The target was the Fic-like C-terminal domain-containing protein (Fic: filamentation induced by cAMP), possibly a single domain of it.

Target sequence: MTPQATPQGTPQATQKNVTNKITALLEYCIEPRSRVEIQEFMGLKDREYFRLEILNPLIREGKLLLTIPEKPTSPNQKYYSYLKDPNHV

Starting nanobody, numbered sequentially like the target: ELQLVESGGGLVQAGGSLTVSCAASGFTFSSNIMGWSRQAPGKERELVAYINPAGITYYEDTVKGRFTISRDNAKNTLYLQMNSLKPEDTAMYYCARLELVDDSDTYWGQGTQVTVSG

Predicted structure:
């Protein structure tokens, strides 16, 4: 069989796959992870796409937090998931 | 046409208080991390405080307990309330739409001068 089918015009399916992977990423980041580890987890080779479309939005939305918030661009920076626990005050 | 316009700077006596404001336009204010940096003469710019869309804040150690960052999403305005001001707080204060992963994506305002005498 030839699995050559290129599903053109299915942005809905692509968006859903990214959304499912994001949920898994947030579980992966319950333990703090480096930028490189997160990018490798996502299987993304394009650093700019990863930064702009995956990492930045999660940080901007507050879903990932920084272990070194005082120096956001630190080379030792790691990211971890914000837990949605109303009793985690 | 992204714009950040700071205001409210001025001269204030040590121990006094001042609020600086930042009017934002050209982007979705409520969905972005907003912050303040400052630069004193002859020093590097330093991050003072930021606030994310969920209301989580960060403050640099030397301003904790004295400065309060806040945002009004209905007015697209960021605030920094500065209390117990010291001469060491003298600096140009810049509003920013922060990108915490790569500083090259951060957009800075033109700044407002705060001078603390005494």
């Amino acid at each position: 069989m030839t699995p050559q089918a290129t599903p053109q015009g299915t942005p809905q399916a692509t968006q859903k796959n990214v959304t499912n992977k994001i949920t898994a990423l947030l579980e992966y980041c319950i333990e703090p992870r480096s930028r490189v580890e997160i990018q490798e987890f996502m299987g993304l080779k394009d650093r700019e796409y990863f930064r702009l479309e995956i990492l930045n939005p999660l940080i901007r939305e507050g879903k990932l937090l920084l272990t070194i918030p005082e120096k956001p661009t630190s080379p030792n920076q790691k990211y971890y998931s914000y837990l949605k626990d109303p009793n985690h005050v | 046409e992204l714009q950040l316009v700071e205001s409210g700077g001025g001269l204030v006596q040590a121990g006094g208080s001042l609020t600086v404001s930042c009017a934002a336009s050209g982007f979705t204010f409520s969905s972005n991390i907003m912050g303040w940096s400052r630069q004193a003469p002859g020093k590097e710019r330093e991050l003072v405080a930021y606030i994310n869309p969920a209301g989580i804040t960060y403050y640099e150690d030397t301003v904790k307990g004295r400065f309060t960052i806040s945002r009004d999403n209905a007015k697209n305005t960021l605030y920094l309330q500065m209390n117990s001001l010291k001469p060491e707080d003298t600096a140009m204060y810049y509003c920013a739409r922060l990108e915490l992963v790569d500083d090259s994506d951060t957009y800075w305002g033109q700044g407002t001068q705060v001078t603390v005498s005494g």

All structures and effects described here were predicted by a model, and none was measured experimentally.

## Round 1

The starting nanobody received asparagine in place of Tyr50 and tryptophan in place of Tyr58. Tyr50 had hydrogen-bonded to the backbone of target Pro69, while Tyr58 lay against target Pro69 and Glu70. Predicted affinity fell, so the start remained the reference, the best design so far and the parent of the next variant. No reliable pose emerged, but asparagine may have been too short to reach that backbone.

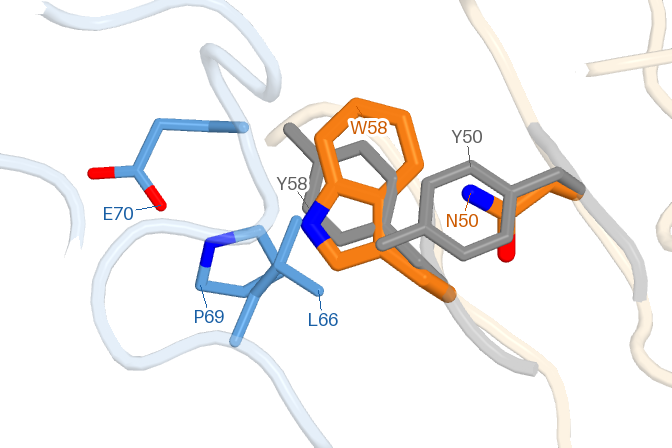
Asparagine for Tyr50 and tryptophan for Tyr58, overlaid on the reference pose, with old side chains gray, new ones orange and target Leu66, Pro69 and Glu70 blue. Here and below, any dashes link polar atoms that lie close in one sampled model; the text follows the consensus of the predictions, so the two can differ.

## Round 2

Tyrosine went in place of Asn32, which had grazed target Arg60, and phenylalanine in place of Leu100, which had rested on target Ile59, Leu66 and Pro72. Predicted affinity rose sharply, and this became the reference.

Tyr32 now lay against Arg60, and Phe100 covered the same hydrophobic patch as leucine. Binder Asp103 gained a hydrogen bond to target Thr73, while binder Ile56 lost contact with target Tyr82. An aromatic ring offers arginine a broad surface, which may have helped, though neither swap was tested alone.

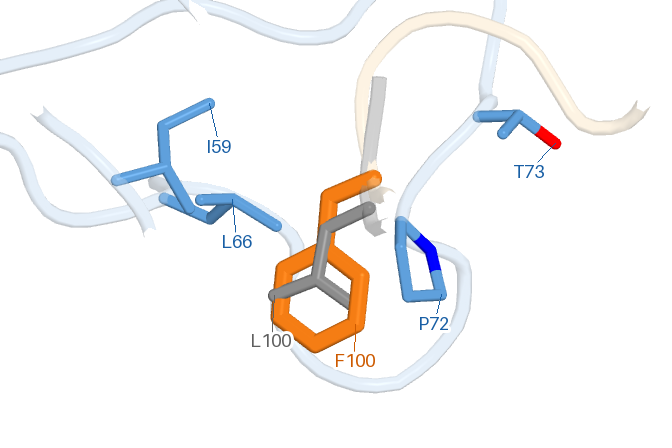
Phenylalanine for Leu100, beside target Ile59, Leu66 and Pro72.

## Round 3

CDR3 took aspartate in place of Glu99, valine in place of Phe100 and threonine in place of Asp103. Glu99 had hydrogen-bonded to target Asn56 and formed a salt bridge with target Arg60; the others had met the hydrophobic patch and target Thr73, respectively. The variant scored far below the reference. Its pose was uncertain, but the shorter side chains at 99 and 100 plausibly fell short of their partners.

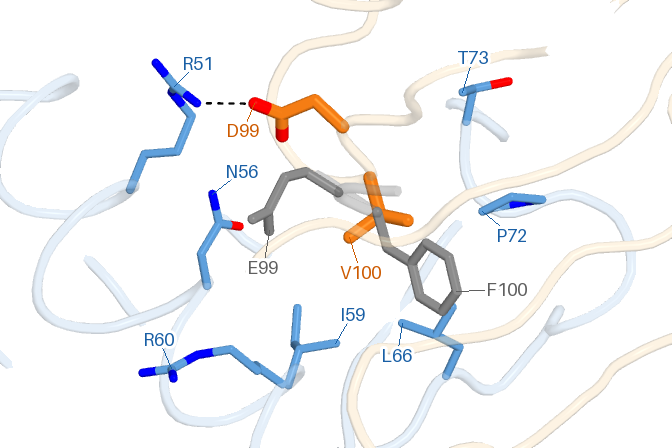
Valine for Phe100 and aspartate for Glu99, near target Asn56, Ile59 and Arg60.

## Round 4

The swaps were threonine in place of Ser31, serine in place of Pro53 and tyrosine in place of Phe100. Ser31 had brushed target Arg60, Pro53 had pressed against it, and Phe100 had covered the patch. Predicted binding was greatly reduced. With no dependable pose, one guess is that tyrosine's hydroxyl suited the nonpolar patch poorly.

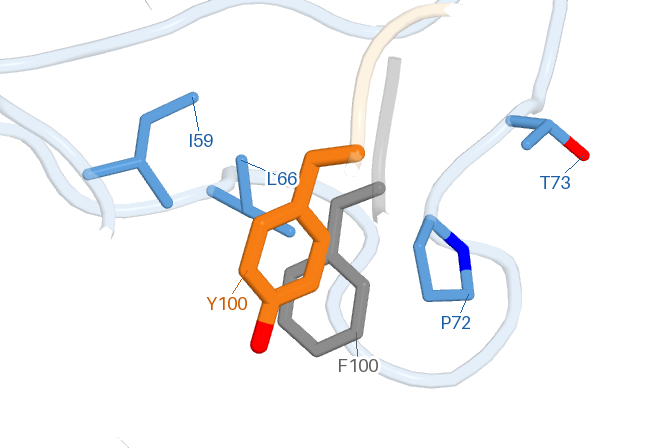
Tyrosine for Phe100, beside target Ile59, Leu66 and Pro72.

## Round 5

This variant carried arginine in place of Ser31, at the edge of target Arg60, and phenylalanine in place of Asp103, the hydrogen-bond partner of target Thr73. The predicted effect was strongly negative. New contacts could not be assigned, though arginine could have repelled Arg60, and a phenyl ring cannot supply that hydrogen bond.

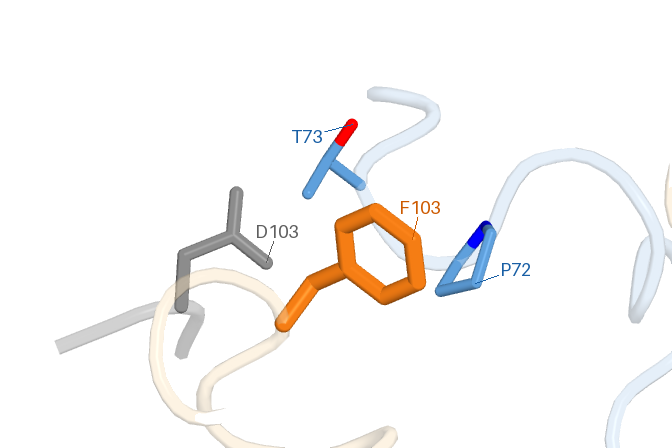
Phenylalanine for Asp103, near target Pro72 and Thr73.

## Round 6

Two neighbours of target Arg60 changed, with tryptophan in place of Ser31 and asparagine in place of Pro53. Predicted affinity fell steeply. The model found no convincing pose; added bulk or the loss of proline's rigidity might have been responsible.

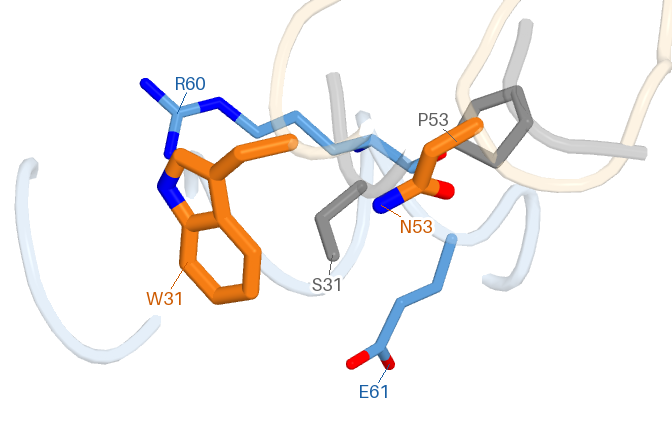
Asparagine for Pro53 and tryptophan for Ser31, near target Arg60 and Glu61.

## Round 7

Aspartate went in place of both Ser31, near target Arg60, and Phe100, on the patch, with glycine in place of Ile33, which had touched target Ile59 and Arg60. The design scored far below the reference and could not be placed reliably. Burying a charge is costly and glycine has no side chain to pack, so either could have contributed.

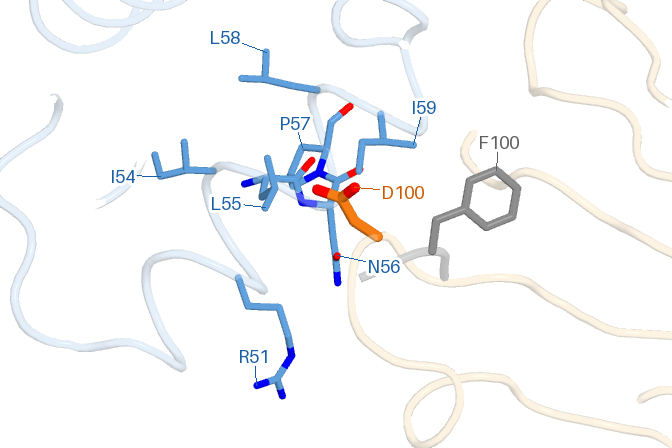
Aspartate for Phe100, overlaid on the reference pose near target Leu55, Asn56 and Ile59.

## Round 8

Next came proline in place of Ser31 and arginine in place of Pro53, both beside target Arg60, plus isoleucine in place of Phe100 on the patch. Predicted binding was much reduced, leaving no trustworthy pose. Isoleucine preserved hydrophobicity, so its branched shape, altered loops or repulsion from Arg60 seemed likelier causes.

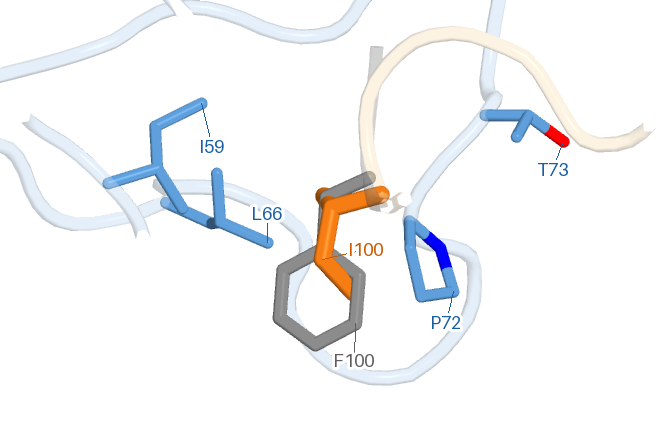
Isoleucine for Phe100, beside target Ile59, Leu66 and Pro72.

## Round 9

Aspartate in place of the patch-covering Phe100 was paired with threonine in place of Val101, which had nestled against target Arg35, Arg51 and Leu55. A large fall in predicted affinity followed. The geometry was unresolved, but making two adjacent hydrophobic contacts polar probably made them harder to bury.

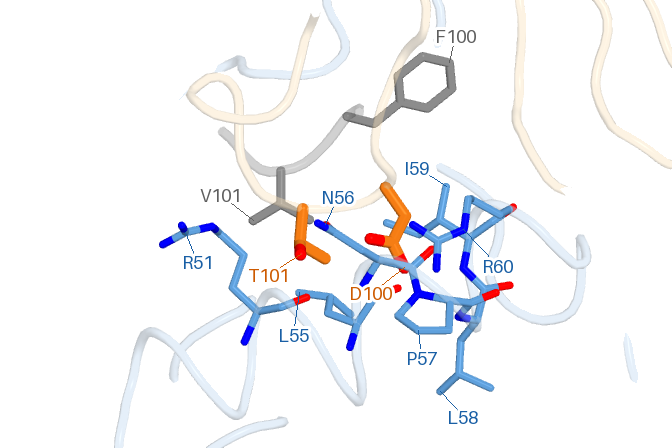
Threonine for Val101 and aspartate for Phe100, overlaid on the reference pose near target Arg51, Leu55 and Ile59.

## Round 10

Histidine went in place of Asp103, the partner of target Thr73, and isoleucine in place of Asp105, which had made a salt bridge to target Arg51 and a hydrogen bond to target Asn56. The predicted effect was heavily negative. No firm pose resulted, but isoleucine can form neither of Asp105's polar links, which likely mattered.

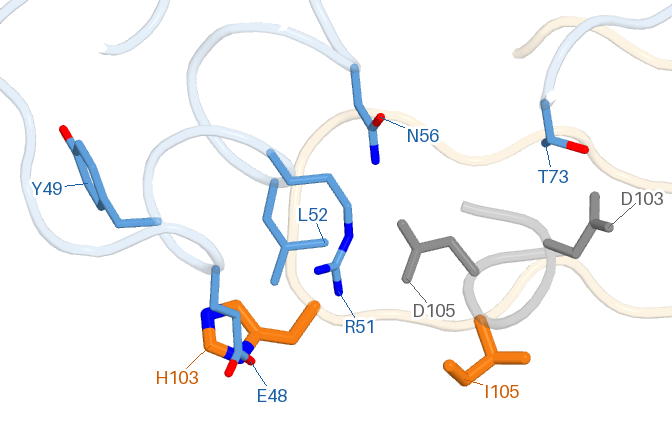
Isoleucine for Asp105 and histidine for Asp103, overlaid on the reference pose near target Arg51, Asn56 and Thr73.

## Round 11

This round put alanine in place of Pro53, against target Arg60, and aspartate in place of Phe100, on the patch. Predicted affinity fell a long way. As in the other Asp100 variants, the pose was uncertain, consistent with the patch disfavoring charge.

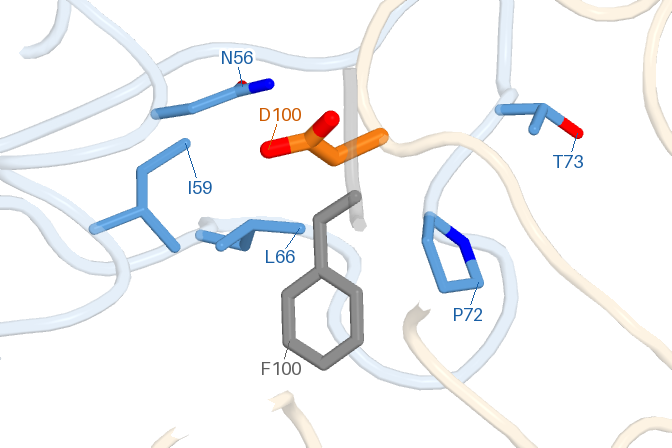
Aspartate for Phe100, beside target Ile59, Leu66 and Pro72.

## Round 12

The binder took alanine in place of Tyr58, leucine in place of Val101 and serine in place of Asp102. Tyr58 had covered target Pro69 and Glu70, and the other two shared target Arg51 as a contact. It scored far below the reference. Without a credible pose, lost aromatic packing and crowding at 101 remained only possibilities.

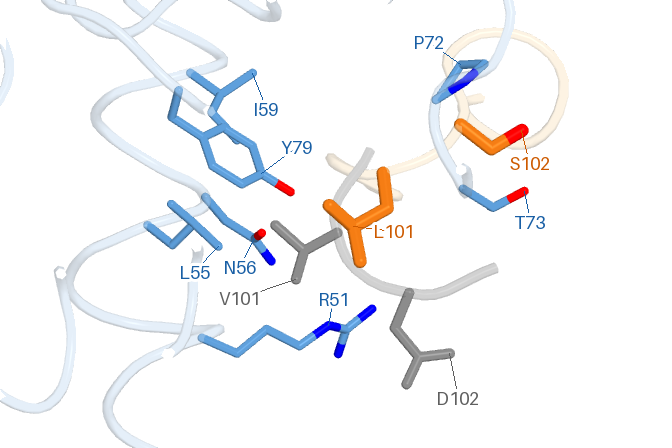
Leucine for Val101 and serine for Asp102, near target Arg51, Leu55 and Tyr79.

## Round 13

Aspartate went in place of Asn52, which had no steady target contact, and alanine in place of Val101, against target Arg35, Arg51 and Leu55. Predicted binding was sharply reduced. New contacts were unclear, though alanine may have left valine's site underfilled.

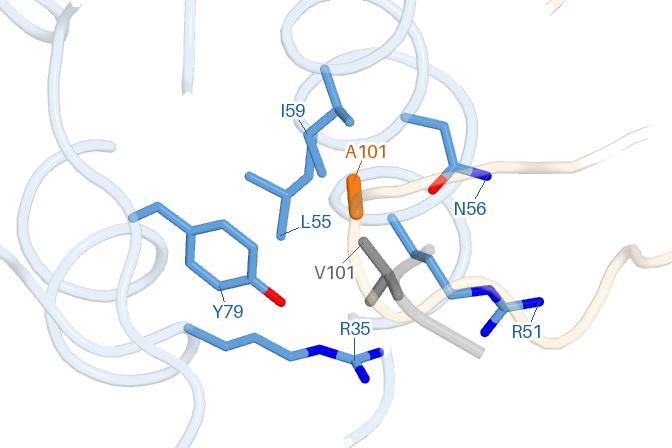
Alanine for Val101, overlaid on the reference pose near target Arg35, Arg51 and Leu55.

## Round 14

The swaps were isoleucine in place of Ser31, which skimmed target Arg60, and serine in place of Asp105, the partner of target Arg51 and Asn56. Predicted affinity fell markedly. The pose was unsettled, but removing the charge that paired with Arg51 was a plausible cause.

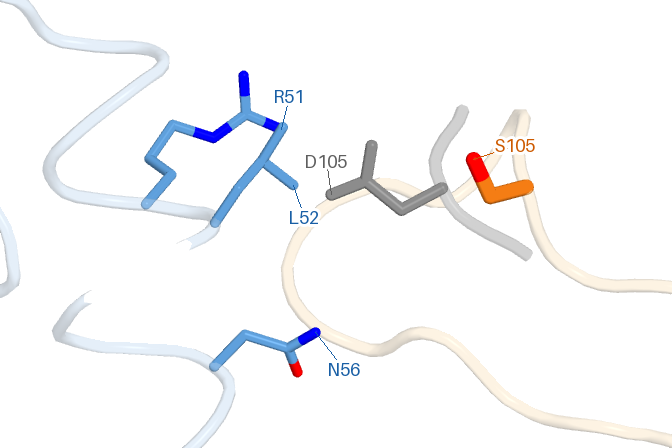
Serine for Asp105, near target Arg51, Leu52 and Asn56.

## Round 15

Threonine went in place of both Ser31 and Pro53, the neighbours of target Arg60, and leucine in place of Phe100 on the patch. Predicted binding improved, and this variant became the reference.

Leu100 kept all three patch contacts, while both threonines only grazed Arg60. Binder Tyr50 gained packing against target Pro72, as did binder Glu99 against Arg60. Binder Ile33 and Tyr58 eased off target Arg60 and Glu70, respectively, and the hydrogen bond to target Thr73 disappeared. These mixed changes did not clearly explain the gain.

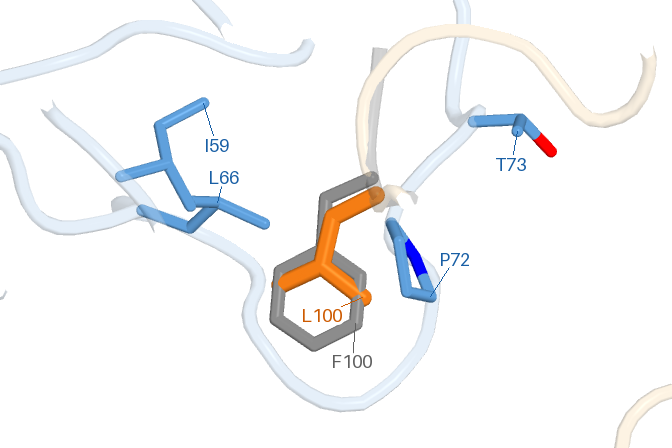
Leucine for Phe100, beside target Ile59, Leu66 and Pro72.

## Round 16

Aspartate went in place of Ile33, now lightly touching target Ile59 and Arg60, and tryptophan in place of Glu99, which contacted target Asn56 and formed the Arg60 salt bridge. The predicted effect was strongly negative. No reliable pose was found; trading that charge pair for a bulky ring was one likely cost.

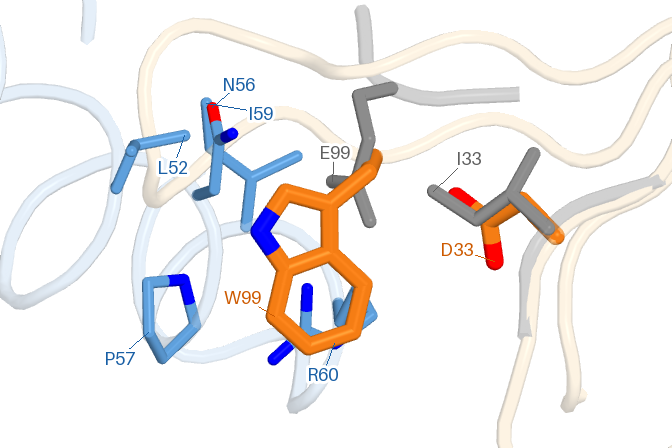
Aspartate for Ile33 and tryptophan for Glu99, overlaid on the reference pose near target Asn56, Ile59 and Arg60.

## Round 17

This variant had valine in place of Thr31, leucine in place of Ile33 and isoleucine in place of Val101. The first two had brushed target Arg60, while Val101 sat among target Arg35, Arg51, Leu55 and Tyr79. It scored far below the reference.

Ile101 exchanged Arg35 for target Ile59, Leu33 packed against Arg60, and binder Thr53 gained a backbone hydrogen bond to that arginine. However, binder Tyr50 lost its hold on target Pro69 and Pro72, suggesting that the swaps had shifted the fit.

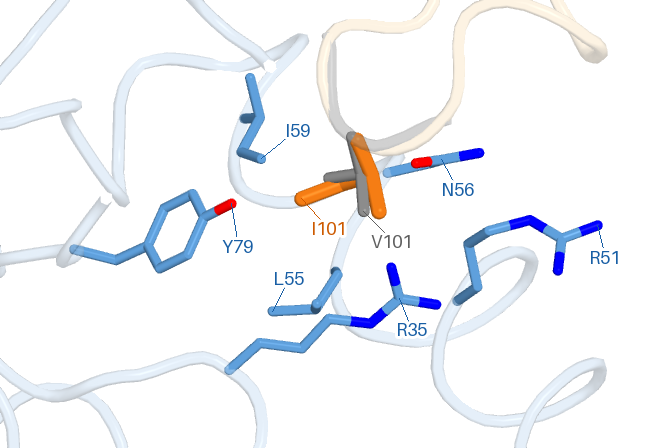
Isoleucine for Val101, among target Arg35, Arg51, Leu55, Ile59 and Tyr79.

## Round 18

Phenylalanine went in place of Ile33, close to target Ile59 and Arg60, and alanine in place of Ser104, which grazed target Arg51. Predicted affinity fell steeply.

Phe33 settled on Ile59, while binder Leu100 lost that contact and binder Glu99 lost its packing on Arg60. Ala104 had no steady partner. The ring may have displaced more useful contacts, despite a new salt bridge between binder Asp102 and target Arg35.

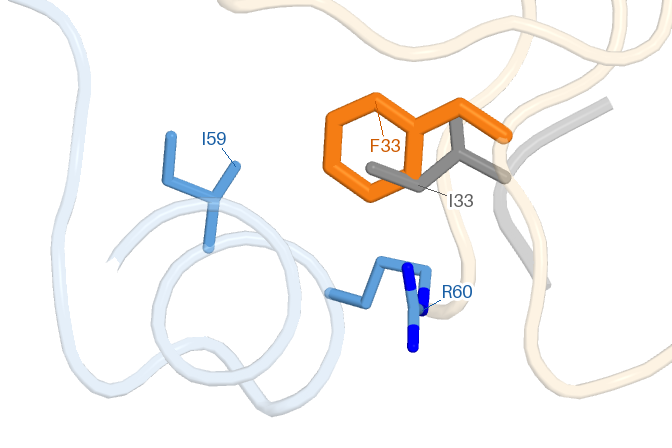
Phenylalanine for Ile33, beside target Ile59 and Arg60.

## Round 19

Asparagine went in place of Ile33, near target Ile59 and Arg60, and glutamine in place of Asp105, the partner of target Arg51 and Asn56. Predicted binding was greatly reduced.

Asn33 made no steady contact, Gln105 lay against target Leu52 without either polar link, and binder Leu100 lost target Leu66. Binder Asp102 picked up a salt bridge with Arg51, apparently too little to compensate.

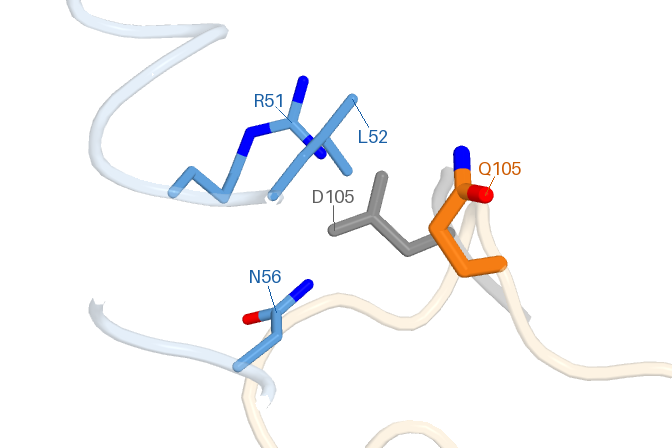
Glutamine for Asp105, near target Arg51, Leu52 and Asn56.

## The overall result

The best design came from round 15: ELQLVESGGGLVQAGGSLTVSCAASGFTFSTYIMGWSRQAPGKERELVAYINTAGITYYEDTVKGRFTISRDNAKNTLYLQMNSLKPEDTAMYYCARLELVDDSDTYWGQGTQVTVSG

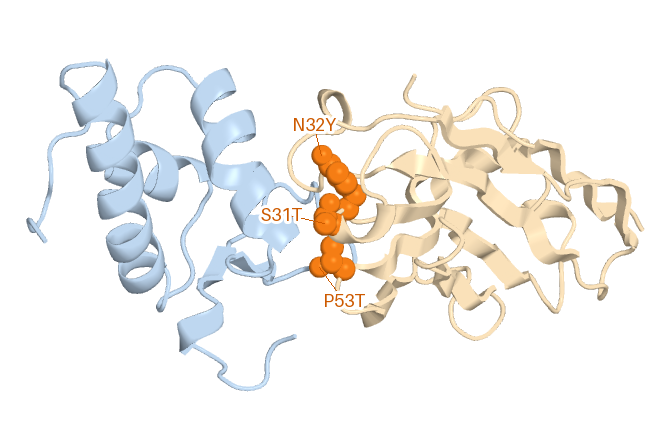
The whole complex, with the target pale blue, the binder pale orange and side chains differing from the start as orange spheres.

This design scored far above the start, with a confidently modelled interface. It differed only by Thr31, Tyr32 and Thr53, so Phe100 was not needed for the gain. Tyr32 made the clearest new contact, although its contribution was never isolated.

The predictions favored a hydrophobic CDR3 centre: leucine or phenylalanine at binder position 100 for target Ile59, Leu66 and Pro72, and valine at 101 for target Arg35, Arg51, Leu55 and Tyr79. They favored acids on either side, with binder Glu99 and Asp105 pairing with target Arg60 and Arg51, respectively. Binder tyrosines completed the interface, Tyr32 against target Arg60, and Tyr50 and Tyr58 around target Pro69.

Because swaps always came in groups, the cautions are inferences. The predictions disfavored polar or β-branched residues at binder position 100, resizing Val101 or making it polar, replacing Ile33, and removing the acids at 99 and 105.